Engineer: The target is a bacterial cytokinin riboside 5'-monophosphate phosphoribohydrolase.

Target sequence: MKITVFCGSSAGNNPVYVEAAKELGTVFAKQGIELVYGGGHVGLMGTIADAVLEAGGRVHGVIPEYLQSRELAHEGLTTLEVVPDMHARKARMAELADAFVALPGGVGTLEELFEVWTWGQLGHHAKPCALYNLNGFYDALLQFARHMLDEGFIKSAHLEMIQLADTPDTLLAALKNYQAPGEKWA

Starting minibinder: GIHISFDDVDFSGMTDEQILAYVAKEAVRAIKENGASASEQSDVLRQVVEQLLRKGLHEVVELFLDFFDS

Computed backbone of the complex, before any changes:
Amino acid sequence: MKITVFCGSSAGNNPVYVEAAKELGTVFAKQGIELVYGGGHVGLMGTIADAVLEAGGRVHGVIPEYLQSRELAHEGLTTLEVVPDMHARKARMAELADAFVALPGGVGTLEELFEVWTWGQLGHHAKPCALYNLNGFYDALLQFARHMLDEGFIKSAHLEMIQLADTPDTLLAALKNYQAPGEKWA
Amino acid sequence: GIHISFDDVDFSGMTDEQILAYVAKEAVRAIKENGASASEQSDVLRQVVEQLLRKGLHEVVELFLDFFDS
């Protein structure tokens, strides 16, 4: 099983984010789950990749050719896949995944999440998308998504595609039990 | 704290990808050479974004965030 994790090179203002990324990476390794990610080595991105590798797991990084350097690429990955540009990197990370997880992060993390969420809404994939809601990080986003639903800008089936978890066990249970909304909304 | 500056750098004739590769390498170098804490790493990245915005390099900011936030 391959899980693409969207996360940033920022580690946030609270040690809980780094600690949770380490815990999640260790659990991925122990469960035989391969991490797919952006190929960097700083912040939460580097933290989860290092934790998977240290626990004996597999990590597949995807990096644009023009960013392939010793300074930017994570050394010691199981696989470092080089692609032509940033658009190809996003597409390849999504293609490799059986599931998507967004850690706490900034606008780039949300951009990646919304892209795969939109593709799921259009029927391009039936893969689960989860928010790792550490310390209630995503509570405001979920409240706004419910507001979008209440105002008629999205459907309940679209919102149901987003899974919510705040521990590795609840995350993996949500991803394994996921059933894509049917076409009954057509 | 850890400070990074591009005030004396001339990006003329560089593509957005070349500018990104340069500023990304300098940011990571500053983080690693100073043994930056998690909060210091975040601050270095923020300083880069702010300087790119001041230079009007909005497309480079998008690429920078795409690399460092995914």
């Amino acid at each position: 099983m391959k899980i693409t994790v969207f996360c940033g090179s920022s580690a946030g203002n609270n040690p809980v984010y780094v600690e949770a990324a380490k815990e999640l990476g260790t659990v991925f390794a122990k469960q035989g789950i391969e991490l797919v990610y952006g190929g960097g080595h700083v912040g939460l991105m580097g933290t989860i990749a290092d934790a998977v590798l240290e626990a004996g797991g597999r990590v597949h990084g995807v990096i644009p050719e023009y960013l392939q350097s010793r300074e930017l690429a994570h050394e010691g990955l199981t696989t470092l896949e080089v692609v032509p540009d940033m658009h190809a990197r996003k597409a390849r990370m999504a293609e490799l995944a059986d599931a998507f997880v967004a850690l706490p992060g900034g606008v780039g993390t949300l951009e990646e999440l919304f892209e795969v969420w939109t593709w799921g809404q259009l029927g391009h994939h039936a893969k689960p998308c989860a928010l790792y809601n550490l310390n209630g990080f995503y509570d405001a986003l979920l409240q706004f998504a419910r507001h979008m639903l209440d105002e008629g800008f999205i459907k309940s089936a679209h919102l149901e595609m987003i899974q919510l978890a705040d521990t590795p066990d609840t995350l993996l249970a949500a991803l394994k039990n996921y059933q894509a909304p049917g076409e009954k909304w057509a | 704290g850890i400070h990074i500056s591009f005030d004396d750098v001339d990006f003329s004739g560089m593509t957005d990808e070349q500018i990104l590769a340069y500023v990304a390498k300098e940011a990571v170098r500053a983080i690693k050479e100073n043994g930056a804490s998690a909060s210091e790493q975040s601050d270095v990245l923020r300083q880069v974004v702010e300087q790119l915005l001041r230079k009007g390099l909005h497309e480079v900011v998008e690429l920078f965030l795409d690399f460092f936030d995914s």

Analyst: Every structure and binding effect described here is a computed prediction, not a measurement.

Engineer: The first design has threonine in place of Asp66, which on the binder's third helix touches the target's Met86 and Arg89, forms a salt bridge with Lys90 and lies near Glu111. Is it a stronger or weaker binder?

Analyst: Neither; it is predicted to be about on par, so the starting design remains our template. Thr66 keeps the Met86 contact and a backbone hydrogen bond to Arg89. Losing the salt bridge may offset relief from Glu111's negative charge.

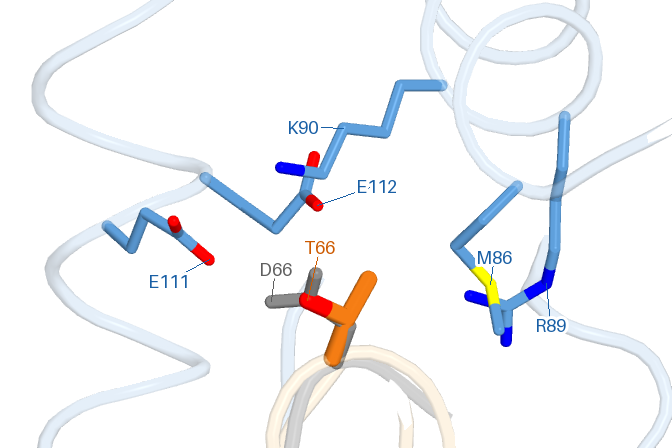
Threonine (orange) in place of the binder's Asp66 (gray), with target residues including Met86, Lys90 and Glu111 in blue. Each close-up shows one of several predicted models, with close polar atoms joined by dashes; some don't hold up in repeat predictions, and the text doesn't count them.

Engineer: Take aspartate in place of Glu33 and arginine in place of Leu53, on the binder's first and second helices. Neither original steadily touches the target. Would this compromise the hold?

Analyst: Unlikely; the predicted hold stays about the same, and the template stands. The new residues make no steady contact either, which probably explains it.

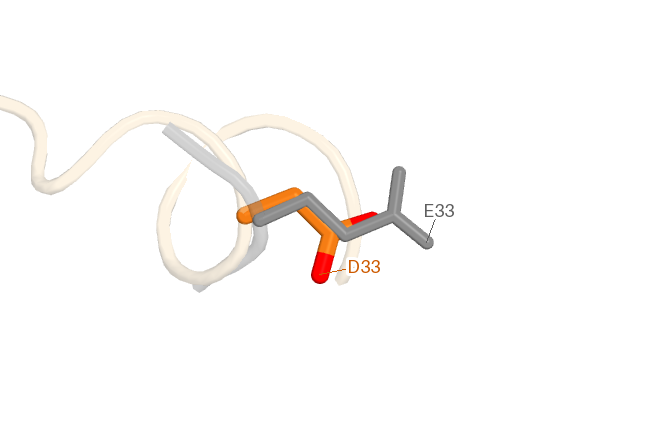
Aspartate in place of the binder's Glu33, with no target residue close enough to draw.

Engineer: Next, valine in place of Ser42, tryptophan in place of Asp66 and asparagine in place of Phe68. Ser42 hydrogen-bonds to target Ser10, Asp66 pairs with target Lys90, and Phe68 rests against target Ser9 and Val42. Is that bad news for binding?

Analyst: Yes, predicted binding suffers, and no reliable bound arrangement emerges. Lost aromatic packing, a lost hydrogen bond or crowding by tryptophan could each contribute.

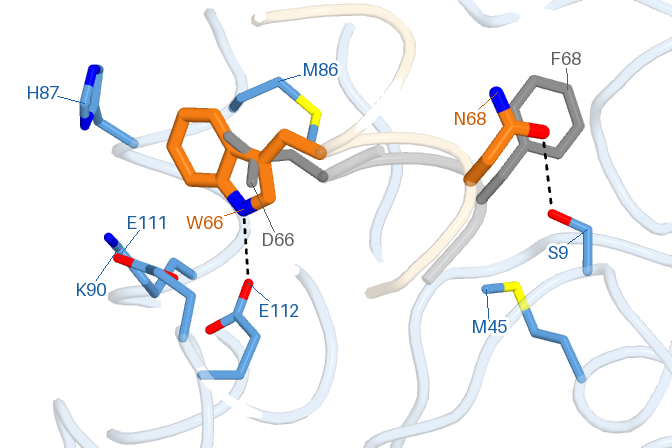
Tryptophan in place of Asp66 and asparagine in place of Phe68, near target Ser9, Met86 and Lys90.

Engineer: Consider serine in place of Asp69, near the binder's end, which hydrogen-bonds with the target's Gly108 and Thr109. Does this design retain less affinity than the template?

Analyst: No, it is predicted to hold more, and it becomes the template. Ser69 trades those bonds for a backbone-to-backbone hydrogen bond with target Cys7, while the binder's Val28 and Ile31 settle against target Val42. A small, neutral residue may fit this glycine-rich pocket without the cost of burying a charge.

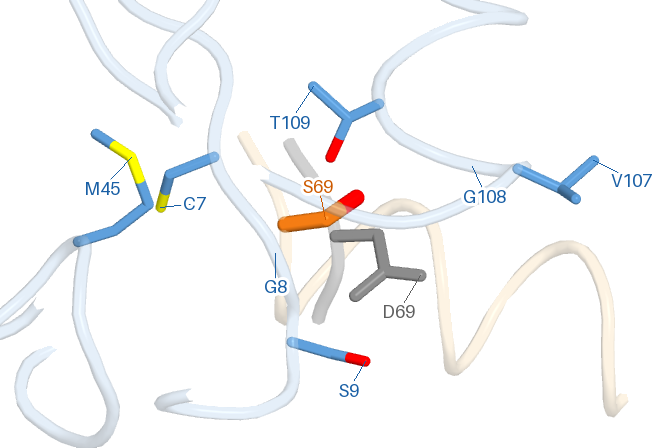
Serine in place of Asp69, among target Cys7, Gly108 and Thr109.

Engineer: The binder's Asp66 still pairs with target Lys90, close to the acidic Glu111 and Glu112. With valine in place of Asp66, would the complex be more or less stable?

Analyst: About equally stable in the model, so the change is not kept. Val66 lies against target Met86, Lys90 and Glu112. Added packing and reduced repulsion may just repay the lost salt bridge.

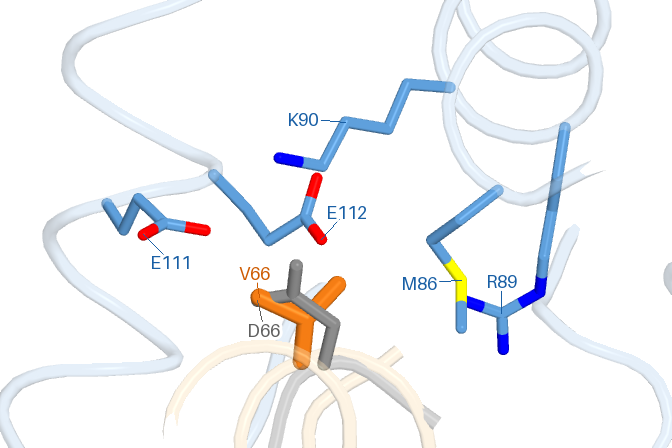
Valine in place of Asp66, beside target Met86, Lys90 and Glu112.

Engineer: Now combine valine in place of Asp66 with leucine in place of Ala38, a second-helix residue that only grazes target Ala11 and Val18. Tighter or looser binding?

Analyst: Tighter, by prediction, and both changes enter the template. Leu38 nestles against target Ala11, Val18 and Gly43, and Val66 packs as before. Since valine alone makes little difference, the gain probably comes from leucine filling a nonpolar patch that alanine hardly reaches.

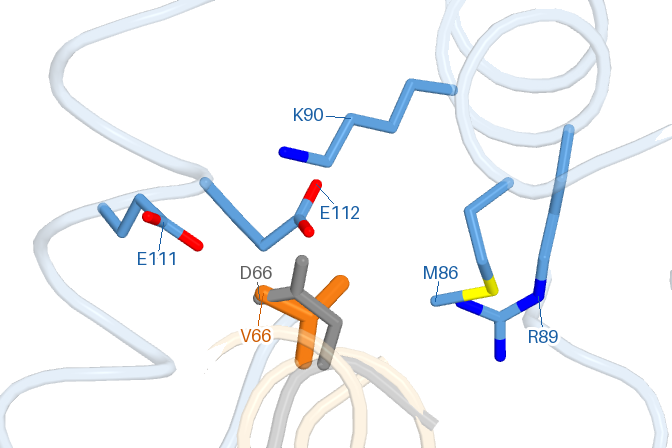
Valine in place of Asp66, with target Met86, Arg89, Lys90 and Glu112.

Engineer: Then comes aspartate in place of Ser69, which bonds to the backbone of target Cys7 and touches Gly108. Is this a stronger or weaker binder than the template?

Analyst: Far weaker, as predicted, so serine stays. Asp69 loses the Cys7 bond and merely brushes the pocket, and the binder's Ser70 loses its contact with target Phe6 and its backbone bond to Arg89. The charged group seems to unseat the binder's tail.

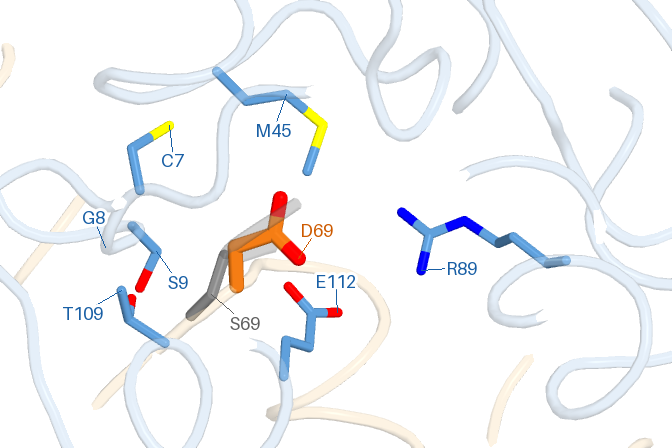
Aspartate in place of the binder's Ser69, near target Cys7, Ser9 and Thr109.

Engineer: What about isoleucine in place of Glu17 and phenylalanine in place of Leu38? Glu17 leans on target Tyr66, and Leu38 on target Ala11, Val18 and Gly43. Would that compromise the hold?

Analyst: Yes, severely in the model. Ile17 still meets Tyr66, but Phe38 loses Gly43, and the binder's Leu20 and Ile31 slip off target Tyr66 and Val42, respectively. A rigid ring may suit the patch poorly, though the change at 17 could share the blame.

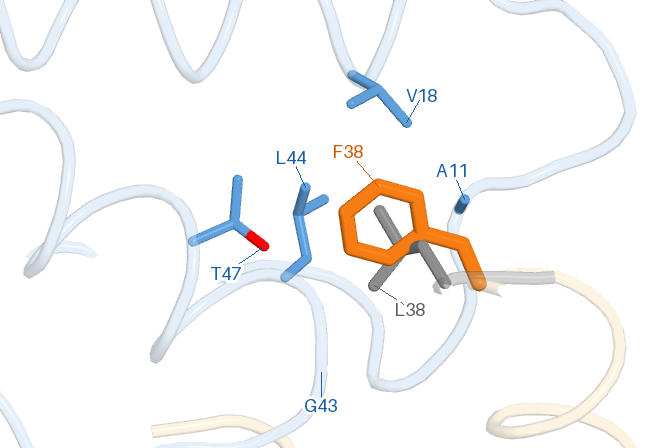
Phenylalanine in place of Leu38, beside target Ala11, Val18 and Gly43.

Engineer: Suppose we have proline in place of Leu38, on that same patch, and aspartate in place of Ser69, the partner of target Cys7. Frankly, is it bad news for binding?

Analyst: Yes, predicted binding suffers greatly. Pro38 reaches only target Ala11, and the binder's Gln41 loses its hydrogen bond to target Gly43. Asp69 bonds with target Val107, Gly108 and Thr109 instead of Cys7. Aspartate is already costly alone, and proline may also disturb the helix.

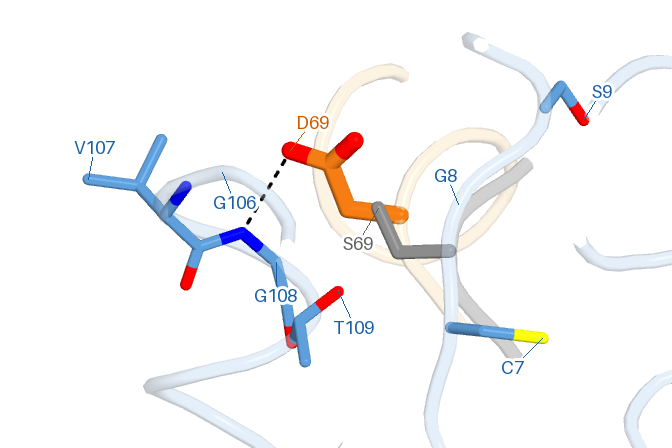
Aspartate in place of the binder's Ser69, with target Cys7, Val107, Gly108 and Thr109.

Engineer: On the third helix, take lysine in place of Leu65, leucine in place of Val66 and lysine in place of Phe68. Leu65 skims target Ser9, Val107 and Gly108; Val66 meets target Met86, Lys90 and Glu112; Phe68 covers target Val42. Does the design retain less affinity?

Analyst: Yes, it is expected to retain far less, and the binder has no dependable placement. Putting charges where hydrophobic residues face the target is a plausible cause, but the changes cannot be separated.

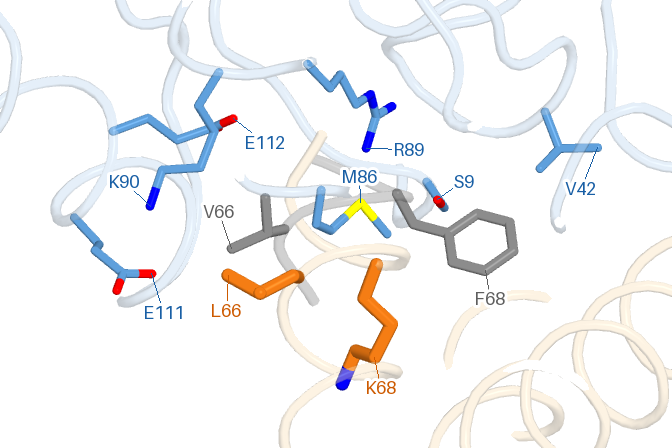
Leucine in place of Val66 and lysine in place of Phe68, near target Val42, Met86 and Lys90.

Engineer: Another design has threonine in place of Val48, which has no steady target contact, and aspartate in place of Ser69, beside target Cys7 and Gly108. Would the complex be more or less stable?

Analyst: Much less stable, by computation. Asp69 now hydrogen-bonds with target Ser9 and Thr109, but the Cys7 bond goes, and the binder's Ser70 again leaves target Phe6. Aspartate could account for the drop by itself, so threonine's effect is unclear.

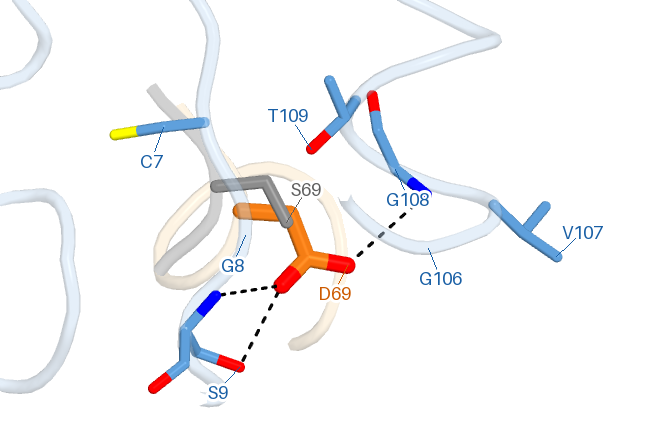
Aspartate in place of the binder's Ser69, among target Gly8, Ser9, Gly108 and Thr109.

Engineer: Now valine in place of Ala21, valine in place of Leu63 and alanine in place of Phe67. Ala21 grazes target Tyr66 and Leu67, Leu63 touches target Met86, and Phe67 sits against target Ile63 and Leu67. Tighter or looser?

Analyst: Far looser in the prediction, with no trustworthy structure to read contacts from. Shrinking two large hydrophobic residues probably hollows out the interface, although no single change is isolated.

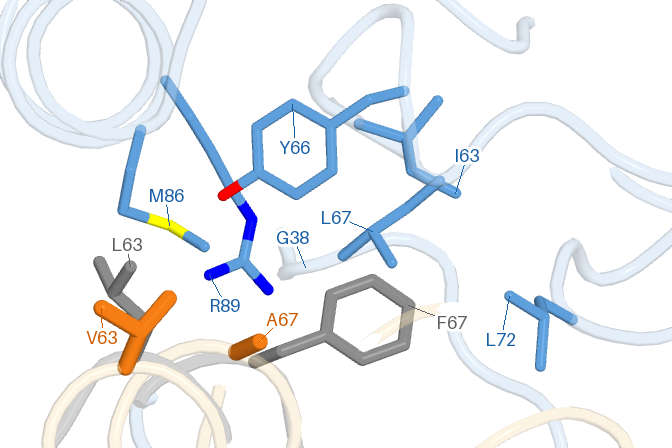
Alanine in place of Phe67 and valine in place of Leu63, near target Ile63, Leu67 and Met86.

Engineer: Consider isoleucine in place of Leu65, methionine in place of Phe68 and aspartate in place of Ser69. The originals lie by target Ser9, Val42 and Cys7, respectively. Stronger or weaker than the template?

Analyst: It is predicted to be much weaker, and how it would sit is uncertain. Asp69 is again a likely cause, so this says little about the other two changes.

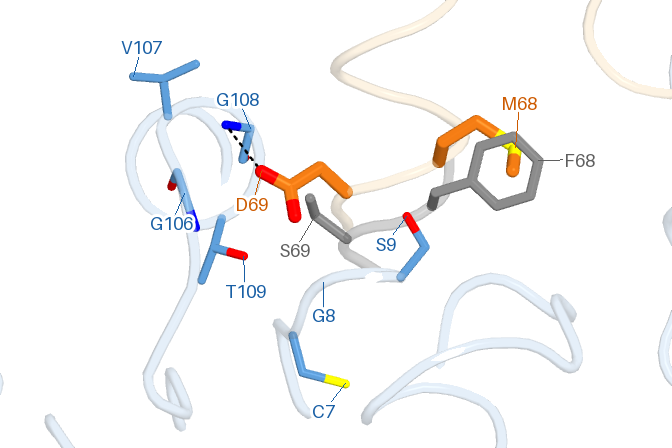
Aspartate in place of Ser69 and methionine in place of Phe68, near target Cys7, Ser9 and Gly108.

Engineer: Next is phenylalanine in place of Lys25, which touches target Leu72, with tyrosine in place of Leu65, which skims target Ser9, Val107 and Gly108. Would they compromise the hold?

Analyst: Yes, the modelled hold weakens sharply. Phe25 shifts onto target Glu71, whose salt bridge with the binder's Arg29 disappears, while Tyr65 only brushes Ser9. The ring at 25 may displace that bridge, though tyrosine could also fit poorly.

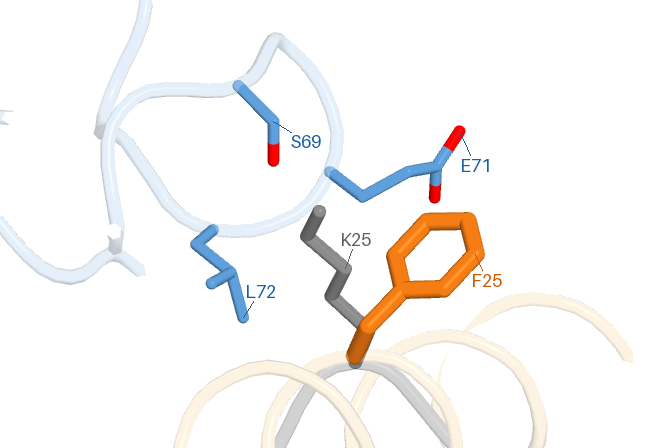
Phenylalanine in place of Lys25, beside the target's Ser69, Glu71 and Leu72.

Engineer: How about aspartate in place of Glu17, against target Tyr66, and methionine in place of Leu45, which hardly reaches target Ser9? Bad news for binding?

Analyst: No, the prediction is neutral, and the template is unchanged. Asp17 keeps the Tyr66 contact and adds a hydrogen bond, while Met45 just grazes target Ser9 and Val42. Both changes preserve the side chain's character, which may be why little shifts.

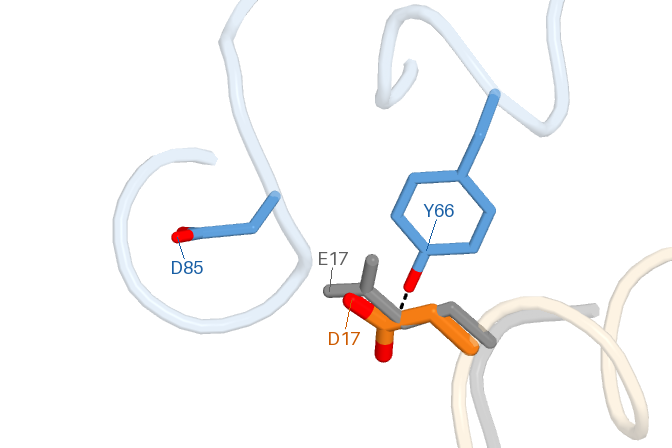
Aspartate in place of Glu17, with target Tyr66 and Asp85.

Engineer: On the first helix, take methionine in place of Leu20, leucine in place of Ala24 and arginine in place of Glu26. Leu20 touches target Tyr66 and Leu67, Ala24 touches target Leu72, and Glu26 has no steady target contact. Does this retain less affinity?

Analyst: No, it is expected to hold more, and all three changes are kept. Met20 keeps the same partners, Leu24 spans Leu67 and Leu72, and Arg26 stays off the interface. Fuller hydrophobic packing at 24 is a reasonable explanation, but the credit belongs to the set.

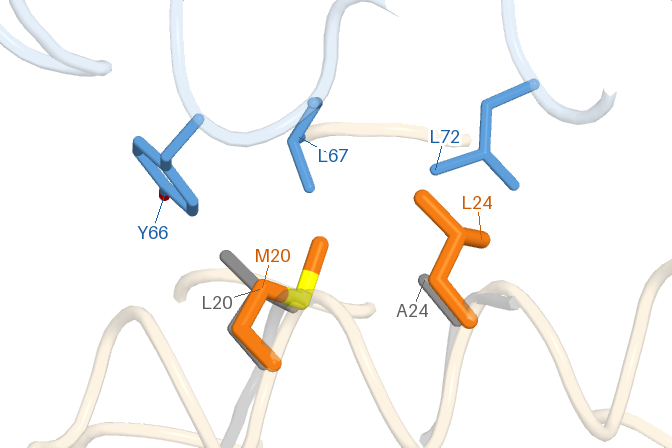
Methionine in place of Leu20 and leucine in place of Ala24, against target Tyr66, Leu67 and Leu72.

Engineer: Which design is best overall?

Analyst: That last one, predicted to bind far better than the start, with a confidently modelled interface. It carries Met20, Leu24, Arg26, Leu38, Val66 and Ser69.

Final sequence: GIHISFDDVDFSGMTDEQIMAYVLKRAVRAIKENGASLSEQSDVLRQVVEQLLRKGLHEVVELFLVFFSS

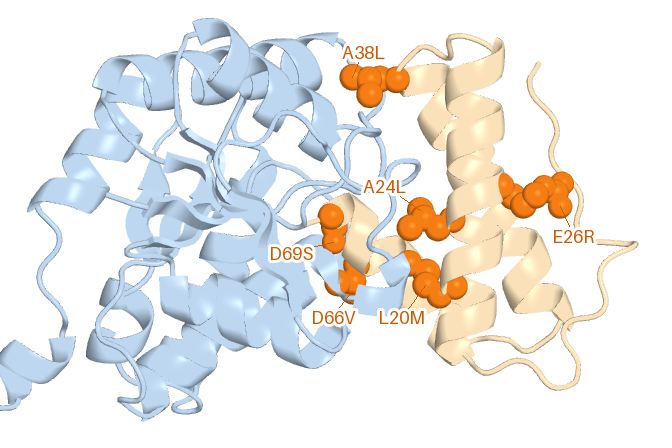
The final complex, with the target pale blue, the binder pale orange and side chains that differ from the start as orange spheres.

Engineer: What does this target want from a binder?

Analyst: The predictions most clearly favor small, neutral serine at binder position 69, with its backbone bonded to target Cys7, and leucine at 38, against target Val18 and Gly43. They also favor hydrophobic residues at 20, 24 and 28 over target Tyr66, Leu67 and Leu72. The better designs keep the binder's Leu63, Phe67 and Phe68 for packing, Arg29 paired with target Glu71, and Gln41 bonded to target Gly43. Position 66 accepts aspartate, threonine or valine.

They disfavor aspartate at 69, even when it makes hydrogen bonds. With less certainty, because the changes come in groups, they also argue against proline or phenylalanine at 38, aromatic rings at 25 and 65, and replacing either phenylalanine at 67 or 68.